A minibinder for an Arc/MetJ-type regulator, one swap at a time

How do you get a small protein to hold on to a surface that is part oil and part salt? On the site we are considering, leucines and aromatic rings lie among arginines and glutamates, mostly along helices. A partner has to cover the nonpolar groups without stranding the charges beside them.

The target is an Arc/MetJ-type ribbon-helix-helix transcriptional regulator from Actinomycetes, possibly just one domain of it, with this sequence: MTDMRRISVLLPADVVAAIEKLTNDVPQFVAETVADRVRTETDASRVRRQLLREELDRYEEEHGAFTEEELDAARTRIHQALTGDP

We begin from a helical minibinder of 91 residues: MSEEEKEKIKKVINAIDENFENILKTLKEKGLEKEYKERKKKRKKSKKFIKKIIELAEKEEISAEEAIEVLGIFGFVFGGIRAELKLKEEN

Computed backbone of the complex, before any changes:
């Protein structure tokens, strides 16, 4: 079940005029365009994470899985590097 | 990517390099020639991996935070932590 929420936006007048040349239903055009852009951005983020995950998997296959001890130690060293403490 | 984010990534990379240098020195001092050569090979692969991750961050295909996490986990674990834990076990 999809909840609908109303928002209000201000658009430059020249942008609104351009939209009116493209469609007879300005609110629908805006809603569909925003939904498409959100879907595109969400898909791009998912693809980026997938590519990174695949590279990590390749490394783990070649070198073995990380243990919790190794992860904890690595996170500590990341923190030390970022704070400047040796 | 902001200049602050670039500097953070550079700090992590420098720390990873120092970690590799330290474990290589330890292995050479202990006369563990086979392990020393194996670790040098891993350093070479790690440098290629580091370049790949930096490229993704510069293209904004991953965030700086994601890059730091991945670089740090892979770089530090294969750069020394795993070898250090093994040396402690045998001692």
């Amino acid at each position: 079940m999809t909840d609908m929420r109303r928002i209000s936006v201000l658009l430059p007048a020249d942008v609104v005029a351009a939209i009116e040349k493209l469609t007879n239903d300005v609110p629908q055009f805006v809603a569909e365009t925003v939904a498409d852009r959100v879907r595109t951005e969400t898909d791009a983020s998912r693809v980026r994470r997938q590519l990174l995950r695949e590279e990590l998997d390749r490394y783990e296959e070649e070198h073995g899985a990380f243990t919790e001890e190794e992860l904890d130690a690595a996170r500590t060293r990341i923190h030390q590097a970022l704070t400047g403490d040796p | 990517m902001s200049e602050e984010e670039k500097e953070k990534i550079k700090k992590v990379i420098n720390a990873i390099d120092e970690n590799f240098e330290n474990i290589l020195k330890t292995l050479k001092e202990k006369g563990l020639e086979k392990e020393y050569k194996e670790r040098k090979k891993k350093r070479k692969k790690s440098k290629k991996f580091i370049k790949k991750i930096i490229e993704l961050a510069e293209k904004e295909e991953i965030s700086a935070e994601e890059a730091i996490e991945v670089l740090g986990i892979f770089g530090f674990v294969f750069g020394g932590i795993r070898a250090e834990l093994k040396l402690k076990e045998e001692n």

All the structures and binding outcomes here are computational estimates, and none has been measured. A script picks the swaps, always in the binder, and each design is compared with its parent, the best design up to that point.

At the outset, the binder's third helix lays Ile73, Phe74, Val77 and Phe78 around the target's Phe66. Its fourth helix reaches the target's Glu70 and Arg77, while its first two helices touch either side of the site.

We start with Ala15Phe + Val70Lys, which would probably leave binding unchanged. In the binder's first helix, Ala15 only grazes the target's Ala81, whereas the phenylalanine rests on the target's Arg77, Gln80 and Ala81. In the third helix, the lysine gives up the valine's hold on the target's Leu52. Gain and loss may cancel, or neither may matter much. We keep the parent.

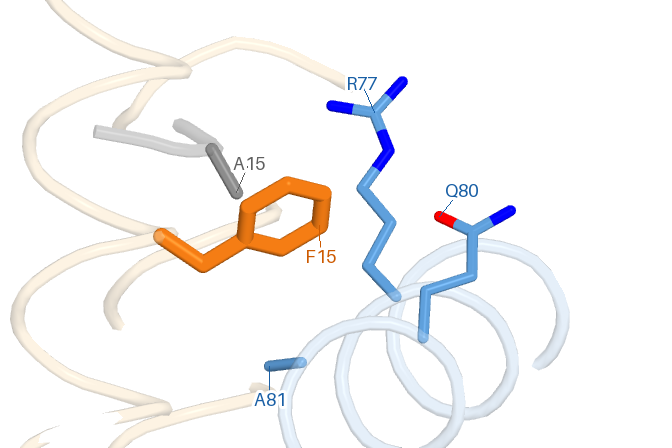
Ala15Phe beside the target's Arg77, Gln80 and Ala81, with the old side chain in gray, the new one in orange and target residues in blue. Dashes in these pictures mark polar contacts in a single prediction; some don't hold up in repeat predictions, and the text doesn't count them.

The Ile73His + Phe74Val variant is predicted to associate about as readily as the parent. Both positions are in the third helix. Histidine keeps the target's Leu71 but lets go of its Phe66. Where the phenylalanine spans the target's Leu56, Tyr59 and Phe66, valine reaches only Tyr59. The pair sheds nonpolar contact at no apparent cost, but it is not adopted.

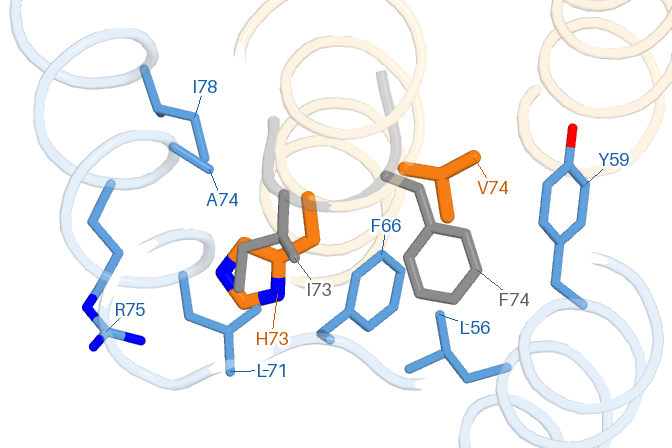
Ile73His + Phe74Val, with target residues including Leu56, Tyr59, Phe66 and Leu71.

As far as binding the target goes, Glu69Tyr + Phe74Val is predicted to be beneficial. The binder's Glu69, in the third helix, has a salt bridge to the target's Arg75. Tyrosine both hydrogen bonds to that arginine and lies against it, as aromatic rings often do. Val74 again touches only the target's Tyr59, and the binder's Glu66 settles against the target's Leu52. The tyrosine is a tempting explanation, but neither swap is tested alone. Both pass into the new parent.

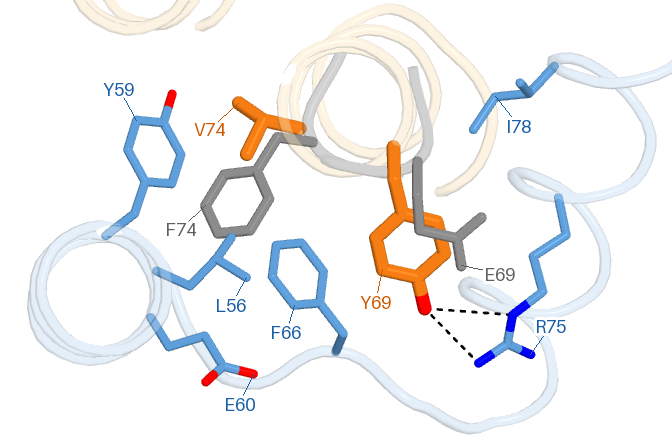
Glu69Tyr + Phe74Val, with target residues including Leu56, Tyr59, Phe66 and Arg75.

With Asn19Asp + Glu61Met, binding would probably stay as it is. In the first helix, a hydrogen bond to the target's Arg77 becomes a salt bridge. In the loop before the third helix, methionine leans on the target's Leu51, which the glutamate scarcely reaches. Both look reasonable, though exposed contacts may earn little, and the parent stands.

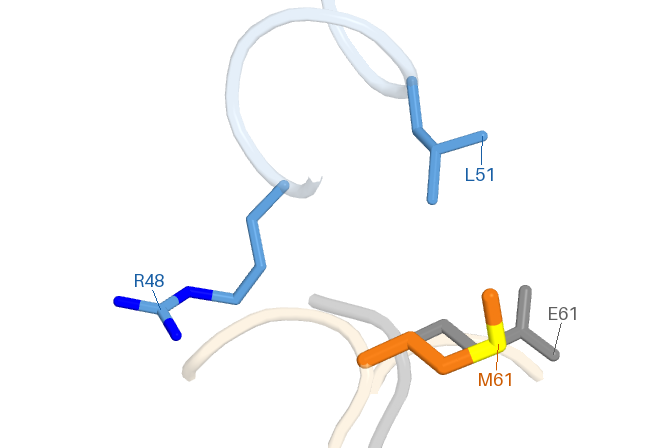
Glu61Met near the target's Arg48 and Leu51.

The Glu61Gly variant is expected to associate more readily than the parent. The glutamate only brushes the target's Arg48 and Leu51, and glycine only brushes Arg48, so look at the neighbors. The binder's Ile53 now meets the target's Leu52 and its Glu60 meets the target's Leu51, while its Glu66 comes off Leu52. Glycine allows backbone angles that other residues resist, which may let the second helix sit closer. We carry it forward.

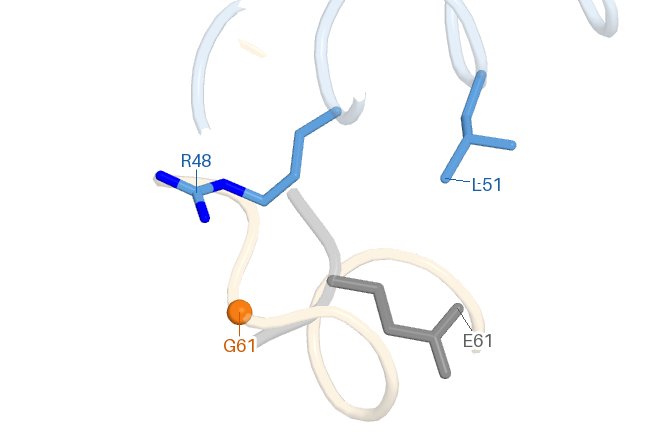
Glu61Gly near the target's Arg48 and Leu51.

For binding, Val77Ala is predicted to be detrimental. This third-helix position touches the target's Phe66 and Glu70 both before and after, so the partners alone don't explain the result. Presumably alanine, two methyl groups smaller, fills the space less well. Valine stays.

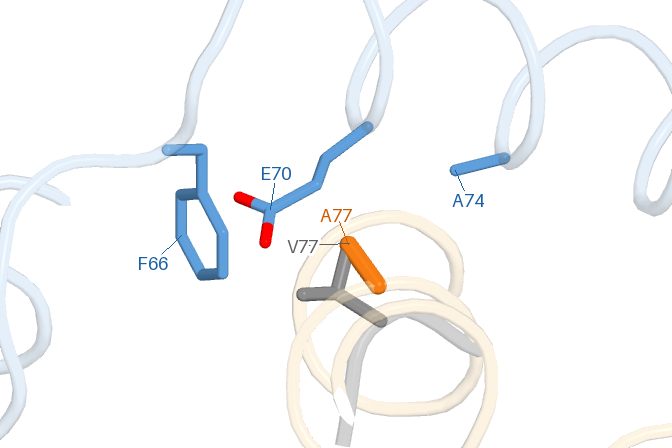
Val77Ala with the target's Phe66, Glu70 and Ala74.

If we made Ile81Met, binding would probably be compromised. From the fourth helix, isoleucine covers the target's Glu70, Ala73, Ala74 and Arg77. Methionine misses Glu70, and the binder's Leu85 also loses the target's Glu69. A compact, branched side chain seems to suit this shallow, alanine-lined patch better than a flexible one, and we keep the isoleucine.

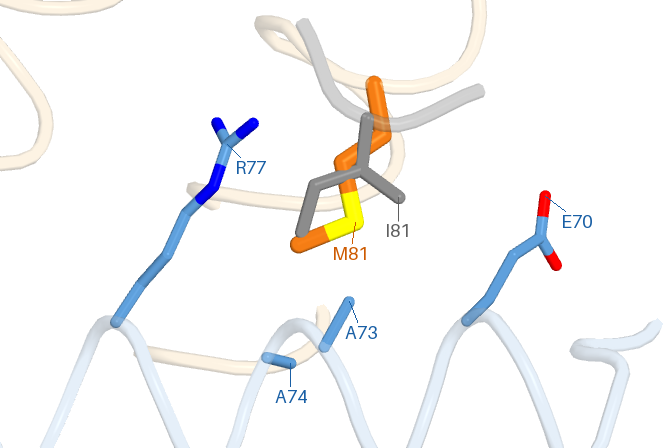
Ile81Met with the target's Glu70, Ala73, Ala74 and Arg77.

The Glu66Asp variant is predicted to associate as readily as the parent. Early in the third helix, the glutamate forms a salt bridge with the target's Arg49, and the shorter aspartate simply rests against that arginine. The bridge appears to be worth little, and the parent is unchanged.

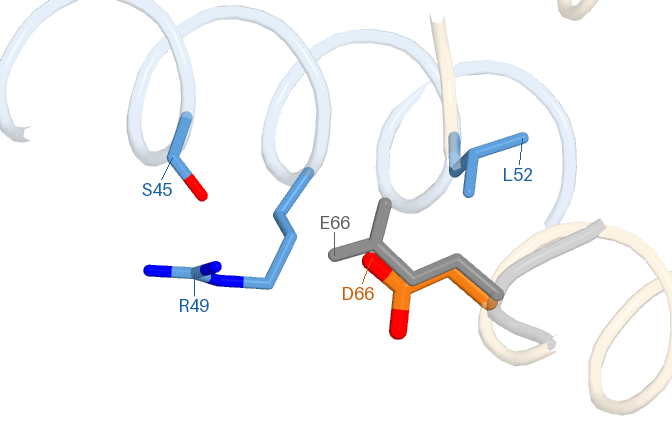
Glu66Asp near the target's Ser45, Arg49 and Leu52.

In terms of binding, Phe78Glu + Glu89Lys is computed to be beneficial. At the end of the third helix, Phe78 lies against the target's Tyr59, His63 and Phe66. Glutamate touches only Tyr59, but adds a hydrogen bond to it. The binder's Lys42 gains a hydrogen bond to the target's His63 and its Val74 reaches the target's Phe66, while its Lys45 loses a salt bridge to the target's Glu62. Position 89, in the fourth helix, has no lasting contact either way. That points toward Glu78, although the shift in overall charge could contribute. Both swaps join the parent.

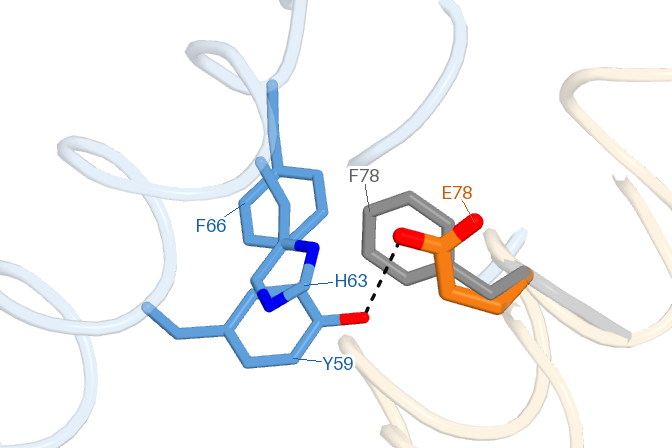
Phe78Glu with the target's Tyr59, His63 and Phe66.

With Phe49Ile + Leu56Phe, binding would probably be severely compromised. Both sit in the second helix. Phe49 spans the target's Glu55, Leu56 and Tyr59, and isoleucine retains only Tyr59. The binder's position 56 touches the target's Leu51 with either side chain. Meanwhile the binder's Ile53, Glu60 and Val74 lose the target's Leu52, Leu51 and Phe66, respectively. Removing one ring and adding another may unseat the helix, and we discard the pair.

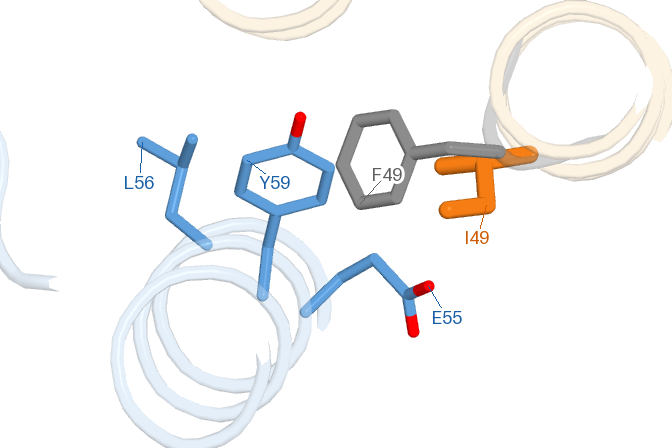
Phe49Ile with the target's Glu55, Leu56 and Tyr59.

The Ile53Tyr + Ile62Gly variant is predicted to associate far less readily than the parent. In the second helix, tyrosine keeps the target's Leu52 but loses its Glu55. In the loop, Ile62 covers the target's Arg48 and Leu52, and glycine hardly reaches Arg48. The binder's Leu56 finds the target's Leu52 and new hydrogen bonds involving backbone appear, but the binder's Val70 leaves Leu52 and its Ile68 leaves the target's Leu82. The likely trouble is a disrupted nonpolar cluster, though we cannot divide the blame. Both isoleucines stay.

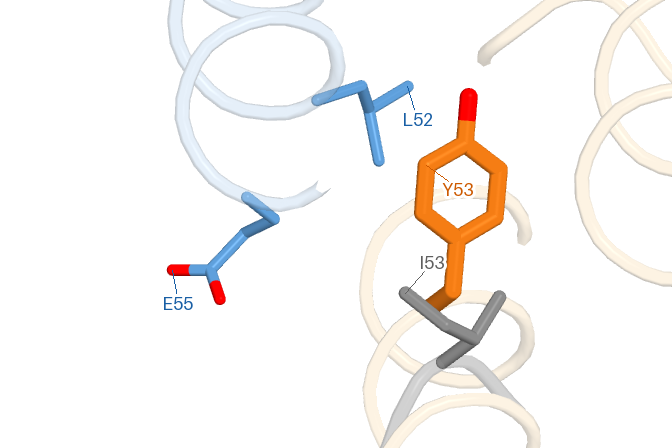
Ile53Tyr with the target's Leu52 and Glu55.

As for binding, Lys45Glu + Phe76Met is expected to be neutral. The binder's position 45, in the second helix, rests on the target's His63 with either charge. In the third helix, methionine covers the target's Ala74, Arg77 and Ile78 as phenylalanine does, suggesting that nonpolar bulk can stand in for the ring. The binder's Asn19 loses its hydrogen bond to the target's Arg77. We stay with the parent.

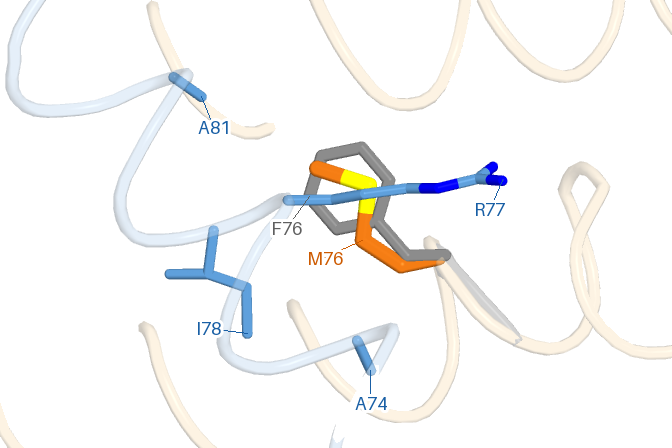
Phe76Met with the target's Ala74, Arg77, Ile78 and Ala81.

Were Ile73Gly + Ile81Asp made, binding would probably be weakened. Glycine all but abandons the isoleucine's contacts with the target's Phe66 and Leu71, and it is a poor helix former. Aspartate trades broad cover of the target's Glu70, Ala73, Ala74 and Arg77 for a salt bridge to Arg77. The binder's Arg82 gains packing on the target's Glu70, while its Val70 loses the target's Leu56. The new charge pair apparently cannot repay the lost nonpolar contact, so neither swap is kept.

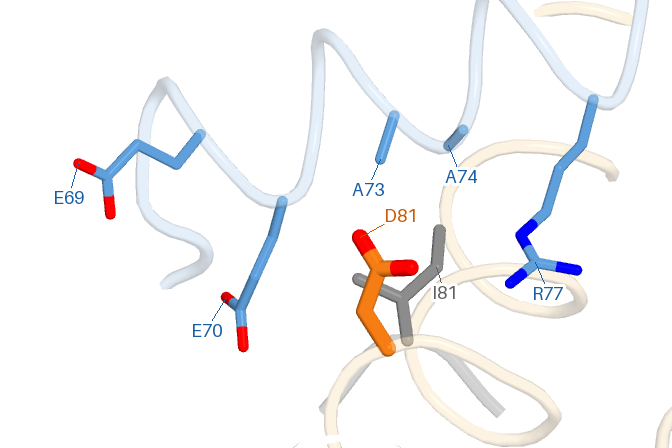
Ile81Asp with target residues including Glu70, Ala73, Ala74 and Arg77.

The Ser46Val variant is computed to associate about as readily as the parent. Either side chain at this second-helix position just skims the target's Tyr59, so the added nonpolar surface has little to bury. The binder's Phe49 slips off the target's Leu56 without evident cost. The parent remains.

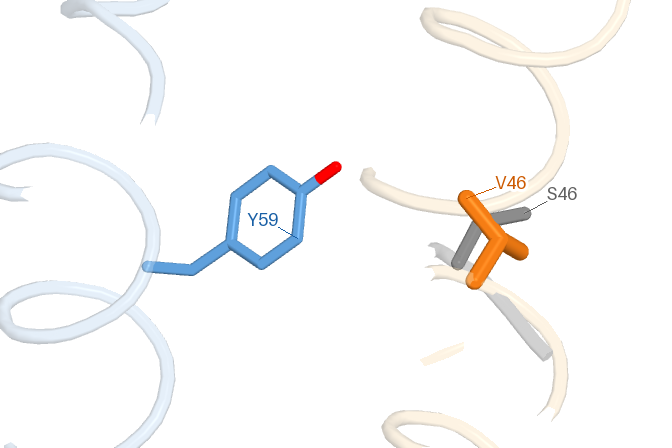
Ser46Val near the target's Tyr59.

Applied to the present parent, Glu66Asp is predicted to be neutral for binding. Here the glutamate only grazes the target's Ser45, Arg49 and Leu52, and it is the aspartate that touches Arg49 and forms the salt bridge. Making that bridge seems to matter as little as breaking it, and we leave the swap behind.

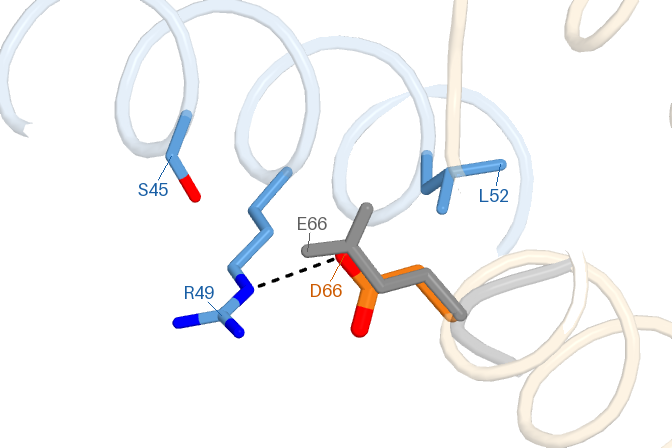
Glu66Asp with the target's Ser45, Arg49 and Leu52.

If Glu66Trp were made, binding would probably be unaffected. In place of those glancing contacts, tryptophan lies on the target's Arg49, Leu52 and Arg53 and hydrogen bonds to the backbone of Arg49. The binder's Leu56, Glu60 and Ile73 also gain contacts, while its Val70 loses the target's Leu52. The contacts don't explain why all this brings no benefit. Glutamate stays.

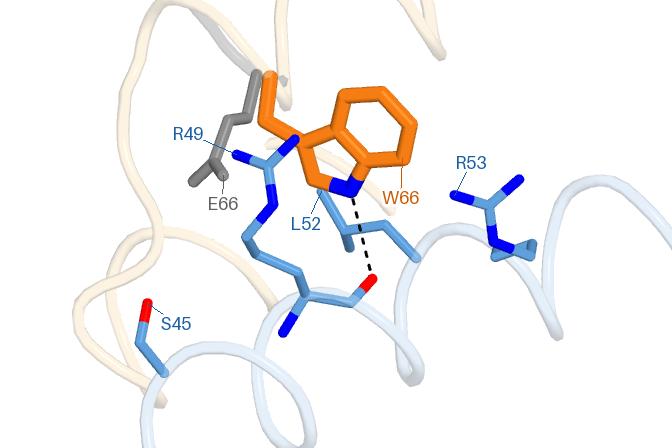
Glu66Trp with the target's Ser45, Arg49, Leu52 and Arg53.

The Lys8Leu variant is expected to associate as readily as the parent. Both side chains reach from the first helix to the target's Leu82. Lysine's hydrocarbon stem may already supply what leucine offers, and we keep it.

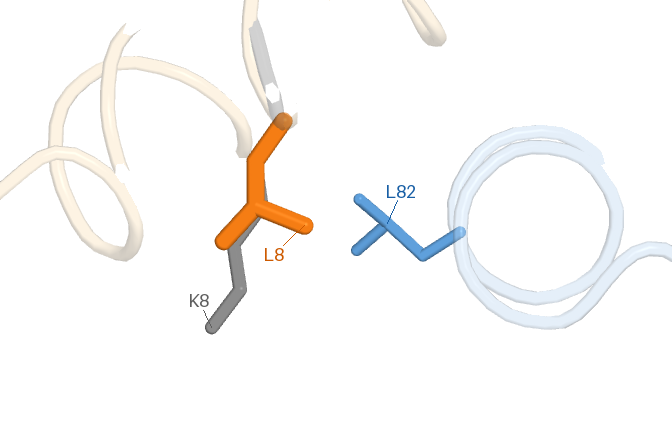
Lys8Leu beside the target's Leu82.

As far as binding goes, Ile73Glu + Glu78Phe is predicted to be strongly detrimental. Glu73 keeps the target's Leu71 and forms a salt bridge with its Arg75, but leaves its Phe66. The restored Phe78 again covers the target's Tyr59, His63 and Phe66, without the hydrogen bond to Tyr59. The binder's Lys42 loses its bond to the target's His63, and its Ile53 and Leu56 lose the target's Glu55 and Leu51. Placing a charge beside nonpolar residues and undoing the hydrogen bonds could each hurt. The pair is dropped.

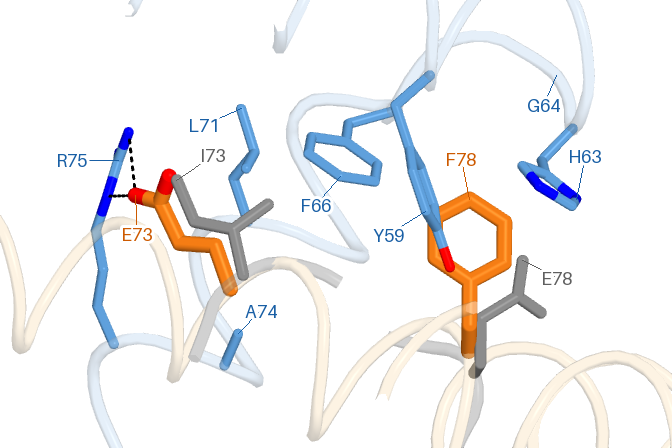
Ile73Glu + Glu78Phe, with target residues including Tyr59, His63, Phe66, Leu71 and Arg75.

The best design overall therefore carries Glu61Gly + Glu69Tyr + Phe74Val + Phe78Glu + Glu89Lys. It is predicted to bind far better than the starting design, with a confidently modelled interface.

Here is its sequence: MSEEEKEKIKKVINAIDENFENILKTLKEKGLEKEYKERKKKRKKSKKFIKKIIELAEKEGISAEEAIYVLGIVGFVEGGIRAELKLKKEN

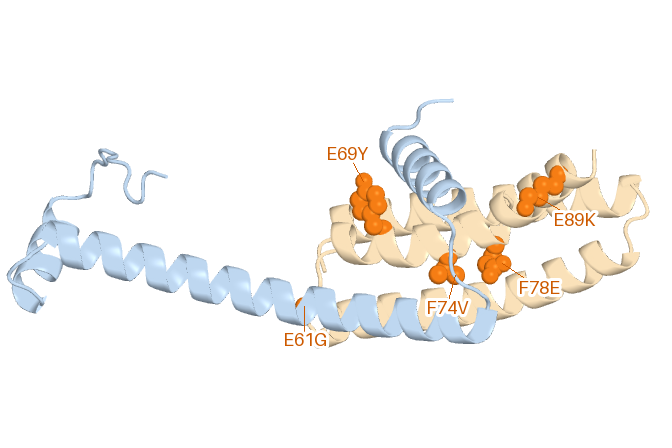
The final complex, with the target in pale blue, the binder in pale orange and the side chains that differ from the start as orange spheres.

So what does this target want? The predictions favor branched nonpolar side chains at the binder's positions 77 and 81: valine against the target's Phe66, and isoleucine over its Ala73 and Ala74. Those are the cleanest lessons, since each comes from a single swap. Paired swaps suggest keeping the binder's Phe49, Ile53, Leu56 and Ile62 along the target's Arg48 to Tyr59, and Ile73 by the target's Phe66 and Leu71, although histidine passes there in one pairing. Binder position 76 appears to accept phenylalanine or methionine.

The predictions also favor glycine at binder position 61 and, with less certain individual credit, Tyr69, a small Val74, and a Glu78 that hydrogen bonds to the target's Tyr59. The binder's Arg82 and Glu84 pair with the target's Glu70 and Arg77, but go untested, while swaps at binder positions 8, 46 and 66 make little difference. What the predictions discourage is shrinking or reshaping the snug side chains at 77 and 81, disturbing the cluster around the target's Leu52, and giving up nonpolar cover in exchange for a salt bridge.